Student: What chemical problem does this site on a bacterial peptidoglycan-binding domain-containing protein pose for an antibody Fv?

Tutor: It spans helices and loops where aliphatic and aromatic side chains mix with polar groups and exposed backbone. A binder must cover the greasy parts without stranding hydrogen-bonding partners. Every structure and binding effect we discuss is computed, and none is measured.

Student: The target is: AQAPHPKAEPVSLNGAAKPASRDLIAKIQQGLINIAYADVKVDGVAGQQTRNAIRAFEKHYRLPETGEPSEAVLKKLKSIGAL

The starting Fv is: VH: DVQLQESGPSLVKPSQTLSLTCSVTGDSITDDTVSWIRKFPGNRLEYMGYVNFGGSTGYNPSLKSRISITRDTSKNQYYLDLNSVTTEDTATYYCANLQTLYWGQGTLVTVSA VL: DIVLTQSPATLSVTPGNSVSLSCRASQSILNALHWYQQKSHESPRLLIKAASTLMSGIPSRFSGSGSGTDFTLSINSVETEDFGMYFCQQTITLLRTFGGGTKLEIK

The two are predicted to dock like this:
Amino acid sequence: AQAPHPKAEPVSLNGAAKPASRDLIAKIQQGLINIAYADVKVDGVAGQQTRNAIRAFEKHYRLPETGEPSEAVLKKLKSIGAL
Amino acid sequence: DVQLQESGPSLVKPSQTLSLTCSVTGDSITDDTVSWIRKFPGNRLEYMGYVNFGGSTGYNPSLKSRISITRDTSKNQYYLDLNSVTTEDTATYYCANLQTLYWGQGTLVTVSA
Amino acid sequence: DIVLTQSPATLSVTPGNSVSLSCRASQSILNALHWYQQKSHESPRLLIKAASTLMSGIPSRFSGSGSGTDFTLSINSVETEDFGMYFCQQTITLLRTFGGGTKLEIK
């Protein structure tokens, strides 16, 4: 079996990364719906469907595939006209 | 700029399949998300469905058994098939990009014996 | 389904006067409400995105307001080119829905 190559940056495990605000999550959810990426509620809660949709979005636009709602995801959604 | 243009027959007989093509051109067509919308006589708009850049589709439940939306990304073309049409399907059909502000010109399809 | 109810169905106005068009949603759609203009023999044109964002190229006499369930499109000093149909659309769900439209016509 092949060993993993250099470890990825941990996502929120050791960090003091602030939880995304409800408003930020809701805006991201709306943007993803506007481009038909996700069938999620715009409720400001980053459940697994929201995280999966974010990861797919990040992959498509060649962003780091974190799956986490972030200002970077929001900025990208705005730049492509989803918001 | 992204431009969308609908094409296909203007007259279809009842019980046949209505097939339309949306051709997309322009500098920013890497976001392959297309909706189909129709406008009935009397100015009612109905959202029919979409295909997103990953190829996933969603359909209006009122059309689910009759509608198919597909694409050929190598040609930047998106297709609408609506089976078993009746005169109630007479409408102007539009394709539109989900993210942007651009609708196509629309194409009138009359369903008549 | 989310139902959008537009009122009035027809609005007659003398050019130069101001008008307001209403769109009411059957449940909260936050600010996911968009306004389109459609003139005779033309495609719909997006005027206002997300309740209040005026789209590039749309005259500043157009504005949008509201959130939740009650939304308004305002046209300050209507011009002859403004006559036509106006539709609202919600996008909070993947099944987008449209209002029934308001016809703006010359008085």

Tutor: H: and L: mark heavy and light chain residues, and target residues have no prefix. Numbering is sequential along each chain. Each design is made from, and compared with, the best so far, the incumbent.

Student: What do H:D31Y and L:R96H do together?

Tutor: They are predicted to leave binding about the same, so the incumbent stays. In CDR-H1, either residue only grazes H60 and Y61. In CDR-L3, histidine loses arginine's hydrogen bonds to the I33 and N34 backbone, and H:L98 leaves I35 and A36. These losses don't explain the tie, and the mutations' effects can't be separated.

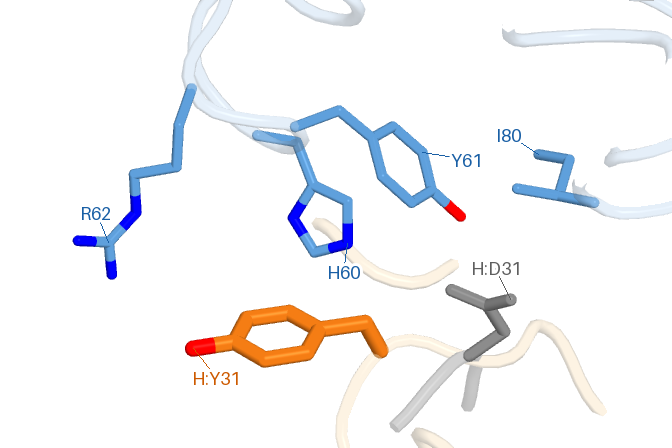
H:D31Y near H60 and Y61, with the old side chain gray, the new one orange and target residues blue. Here and below, any dashes link polar atoms that lie close in one sampled model; only those that persist from model to model count as bonds in the text.

Student: And H:N52D, in CDR-H2?

Tutor: This is predicted to impair binding. Asparagine rests against A36 and hydrogen-bonds to its backbone; with aspartate, the model cannot place the binder reliably. Plausibly the site needs the amide's hydrogen-bond donor, which a carboxylate lacks.

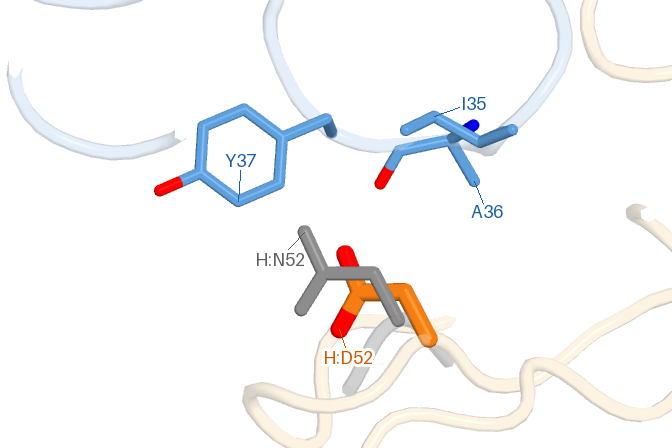
H:N52D beside I35, A36 and Y37.

Student: What about L:L94T?

Tutor: The design is more likely to bind, by the model, and becomes the incumbent. This CDR-L3 threonine keeps leucine's contacts with I33, A36 and D39, and hydrogen-bonds to D39, including through its own backbone. Having both a methyl and a hydroxyl seems to suit this half-polar patch.

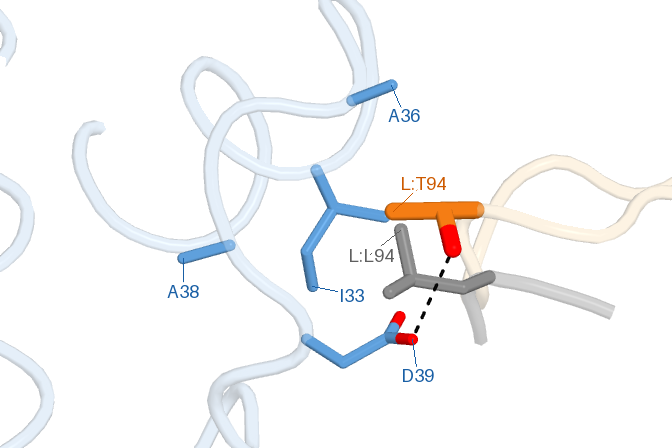
L:L94T with I33, A36, A38 and D39.

Student: How does H:G54P fare?

Tutor: It is predicted to improve binding and is carried forward. Glycine made no lasting contact, whereas proline lies against Y37 and may stiffen CDR-H2. H:F53 gives up I35, Y37 and Y61, but H:T33 and framework residue L:K49 gain hydrogen bonds to the backbone of I35 and L83, respectively.

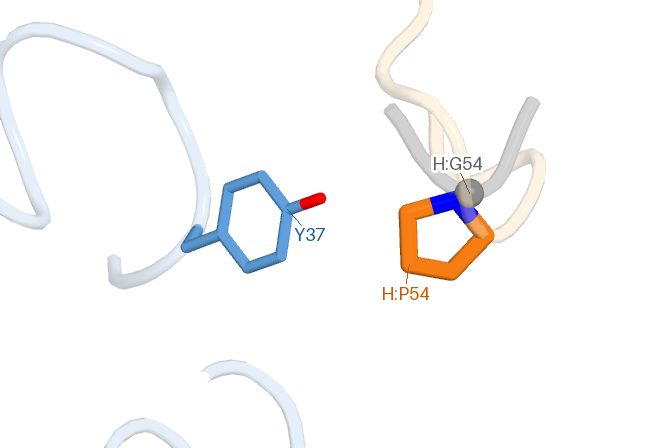
H:G54P next to Y37.

Student: And L:T93L?

Tutor: By the model, it is less likely to bind. Both side chains merely brush I33, so the contacts offer no explanation.

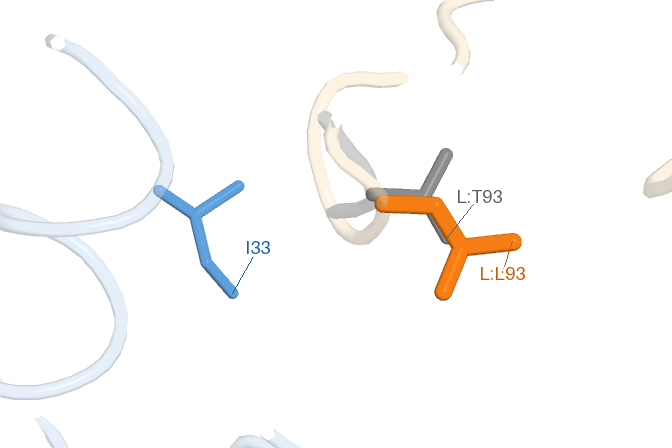
L:T93L near I33.

Student: What happens with H:Y50L plus L:R96S?

Tutor: The pair is predicted to impair binding greatly. Leucine still touches A36 from CDR-H2, but serine loses arginine's grip on I33 and N34. L:T94 also slips off I33 and D39, while bonding to the A38 backbone. Two shrunken side chains may leave the interface underfilled, though neither can be blamed alone.

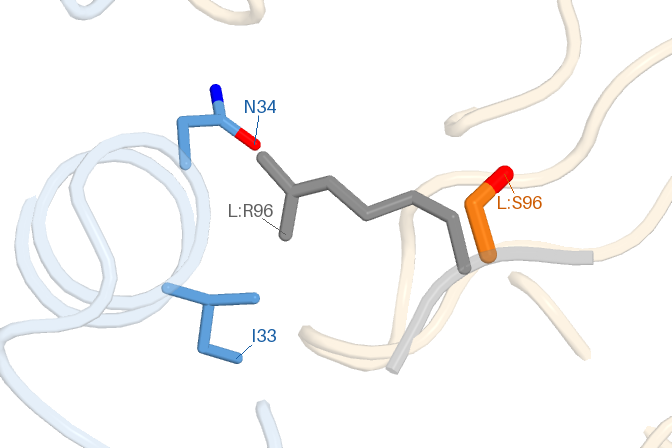
L:R96S with I33 and N34.

Student: What does H:T33W do?

Tutor: It makes the design far less likely to bind, by the model. Tryptophan touches I35 and Y37 but loses threonine's hydrogen bond to the I35 backbone, and L:K49 shifts from L83 to G81. The bulky ring may force the partners to resettle.

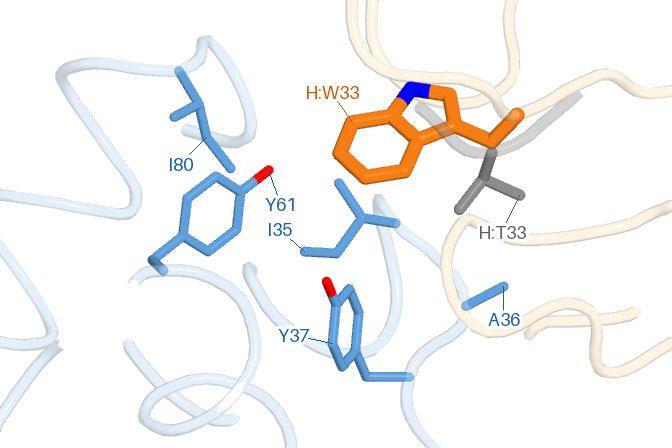
H:T33W among I35, A36, Y37, Y61 and I80.

Student: And L:N31T, in CDR-L1?

Tutor: This mutation is predicted to improve binding and joins the incumbent. Neither residue keeps contact with the target, so any benefit is presumably indirect, perhaps through loop shape.

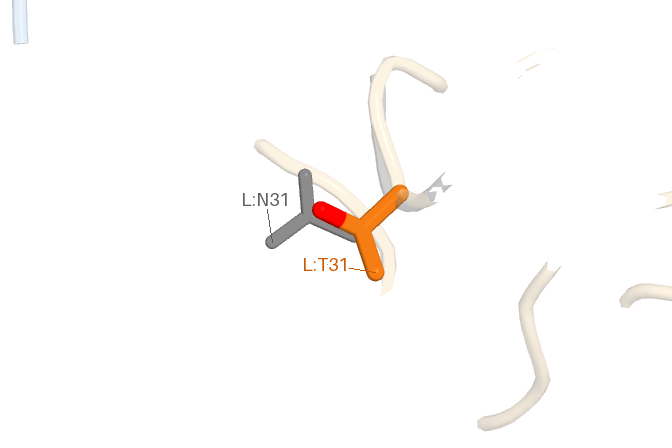
L:N31T, with no target residue close enough to draw.

Student: How about H:P54F?

Tutor: Predicted binding is essentially unchanged, so proline stays. Phenylalanine keeps Y37 and also reaches A56 and H60. There is apparently room here, but wider contact alone brings no gain.

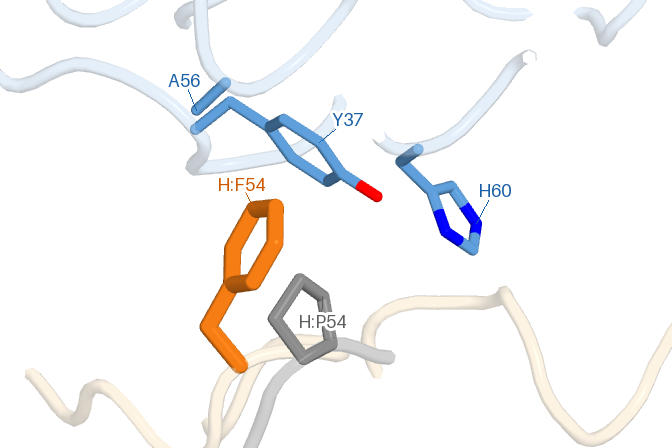
H:P54F with Y37, A56 and H60.

Student: What about L:A32N?

Tutor: It is predicted to impair binding severely. This CDR-L1 alanine hardly reaches Q30. Asparagine presses against Q30 and hydrogen-bonds to it, yet L:K49 loses its bond to L83.

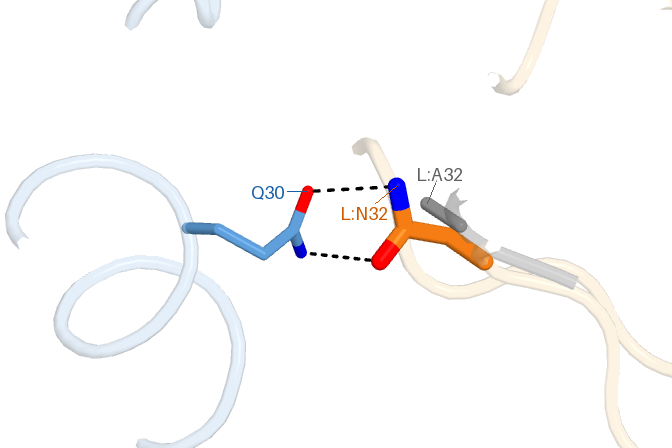
L:A32N beside Q30.

Student: And L:A32I?

Tutor: That design is also much less likely to bind, by the model. Isoleucine meets Q30, and L:K49 again releases L83. Since polar and nonpolar replacements both suffer, I infer that size is the problem.

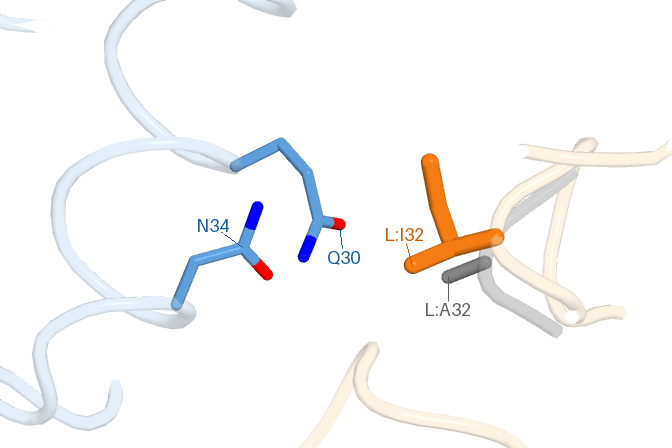
L:A32I with Q30 and N34.

Student: What comes of H:Y50W with H:L98T?

Tutor: Together they are predicted to impair binding. Tryptophan touches A36 as tyrosine does, and H:98, in CDR-H3, only skims N34 either way. L:T94 gains hydrogen bonds to D39, while L:K49 loses L83. Neither mutation can be singled out.

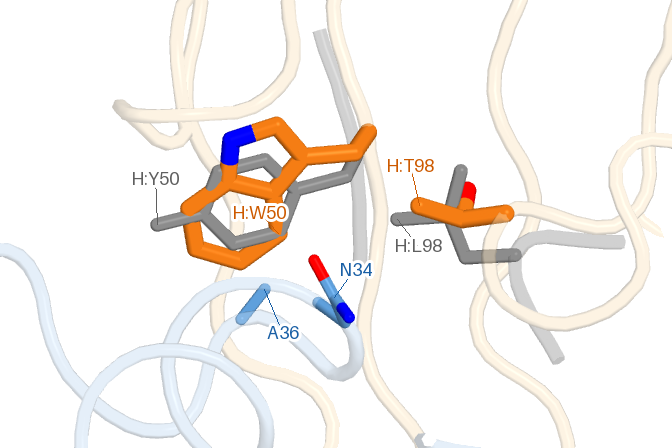
H:Y50W and H:L98T near N34 and A36.

Student: How does H:T33L do?

Tutor: The model finds it less likely to bind. Leucine keeps touching I35 but has no hydroxyl to bond with its backbone. Meanwhile, H:Q99 trades contact with G81 for a hydrogen bond to the I80 backbone.

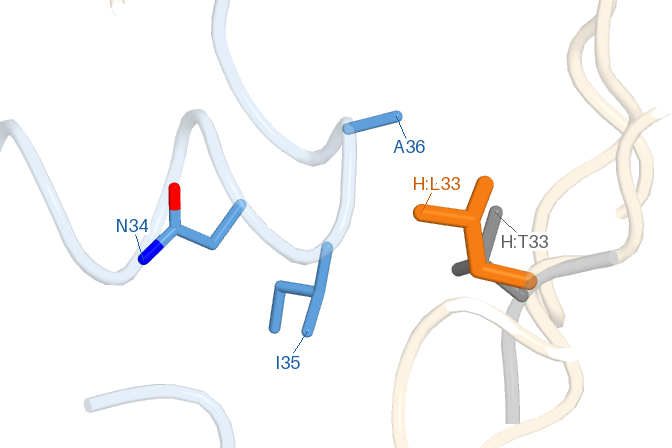
H:T33L with N34, I35 and A36.

Student: And L:I92N?

Tutor: Binding is predicted to be impaired. Isoleucine sits against V42, whereas asparagine only brushes Q30, I33 and V42, and contacts with I35, G81 and L83 fade elsewhere. An amide is probably a poor partner for valine's hydrocarbon surface.

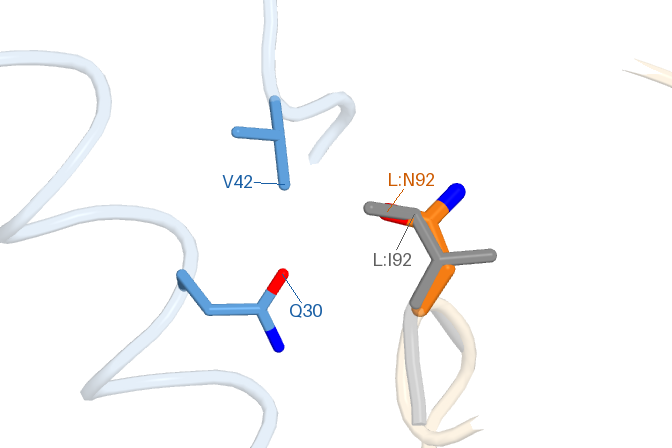
L:I92N near Q30 and V42.

Student: What about H:T33I?

Tutor: It is about equally likely to bind, by the model, so threonine stays. Isoleucine keeps the I35 contact without the hydrogen bond, so that bond seems dispensable. Threonine and isoleucine branch at the beta carbon, unlike leucine and tryptophan, suggesting that shape matters here. Hydrogen bonds gained between L:T94 and D39 may also compensate.

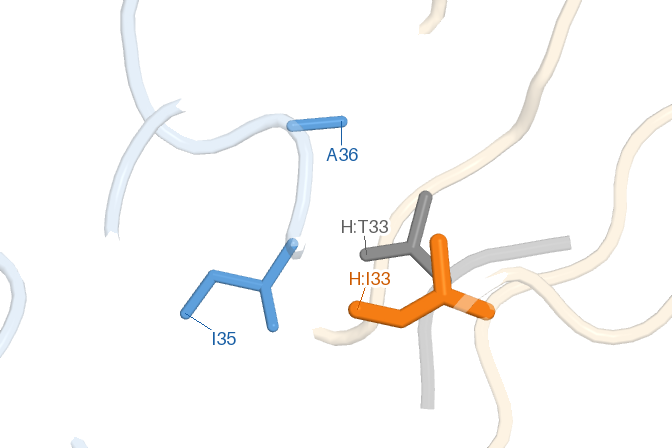
H:T33I beside I35 and A36.

Student: And H:Y50T?

Tutor: A large impairment of binding is predicted. Threonine still touches A36, but L:T94 no longer does. Tyrosine's ring may fill space and support its neighbours; every design that replaces it fares worse, although only this one isolates the position.

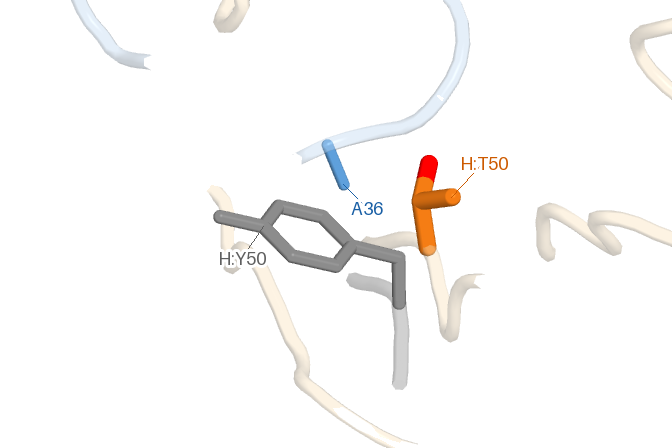
H:Y50T next to A36.

Student: What does L:L30W do?

Tutor: By the model, this design is less likely to bind. Tryptophan keeps leucine's contact with V42 and adds A26 and Q30, while H:Q99 leaves G81. Extra bulk in CDR-L1 may nudge the binder out of position.

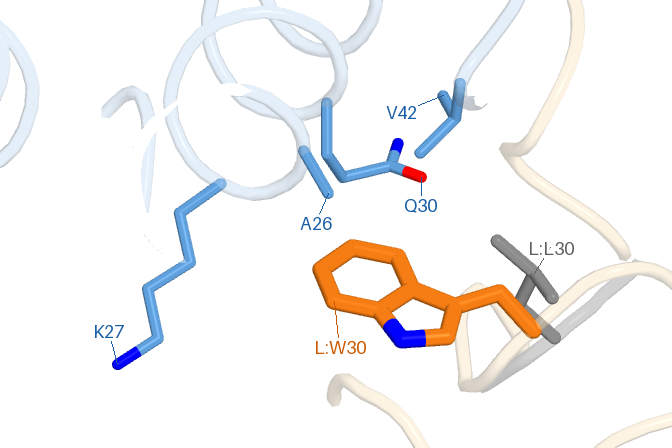
L:L30W with A26, K27, Q30 and V42.

Student: And H:F53P with H:P54L?

Tutor: The pair is predicted to improve binding, giving a new incumbent. Phenylalanine touched H60, and its replacement proline touches both H60 and Y37. Leucine keeps Y37 and adds A56. H:Q99 leaves G81 and hydrogen-bonds to Y61, and L:R96 settles against N34. A rigid residue beside an aliphatic one may fit this aromatic patch better, but the credit is shared.

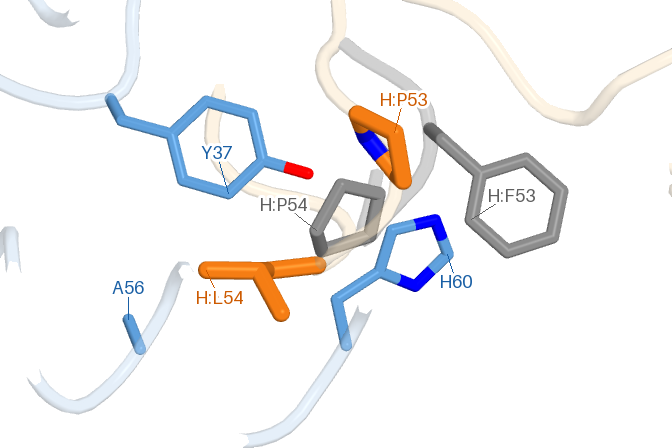
H:F53P and H:P54L with Y37, A56 and H60.

Student: Which design is best overall?

Tutor: That one, carrying H:F53P, H:G54L, L:N31T and L:L94T relative to the start. It is far more likely to bind, by the model, and its interface is predicted with confidence.

Its sequence is: VH: DVQLQESGPSLVKPSQTLSLTCSVTGDSITDDTVSWIRKFPGNRLEYMGYVNPLGSTGYNPSLKSRISITRDTSKNQYYLDLNSVTTEDTATYYCANLQTLYWGQGTLVTVSA VL: DIVLTQSPATLSVTPGNSVSLSCRASQSILTALHWYQQKSHESPRLLIKAASTLMSGIPSRFSGSGSGTDFTLSINSVETEDFGMYFCQQTITTLRTFGGGTKLEIK

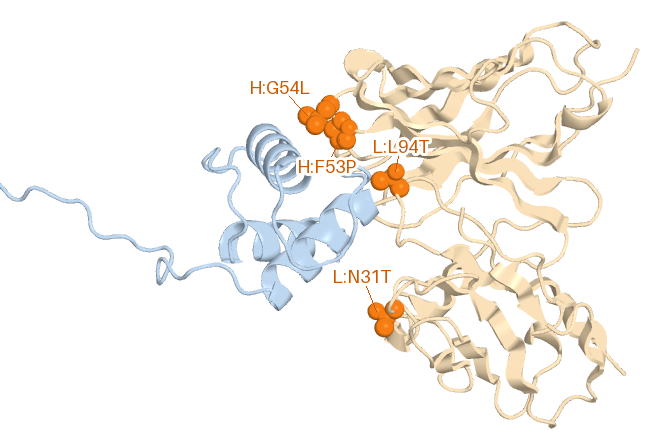
The final complex, with the target pale blue, the binder pale orange and side chains that differ from the start as orange spheres.

Student: So what does this target want from a binder?

Tutor: The predictions favor close coverage of I33 through D39: tyrosine at H:50 against A36, asparagine at H:52 bonding to its backbone, a beta-branched residue at H:33 against I35, and threonine at L:94 beside D39. L:R96 bonds to the I33 and N34 backbone, though its own contribution is never isolated.

On the flanks, they favor proline and leucine at H:53 and H:54 over Y37, A56 and H60, and aliphatic residues at L:30 and L:92 against V42. Threonine is preferred at L:31 and L:93, for unclear reasons. L:T91, H:D31, H:Q99 and L:K49 add hydrogen bonds to Q30, H60, Y61 and L83, respectively.

They argue against enlarging L:A32, shrinking H:Y50, or placing aspartate at H:52, asparagine at L:92, leucine at H:33, or tryptophan at H:33 or L:30. Here, a side chain that fits its space appears to matter more than one that touches more of the target.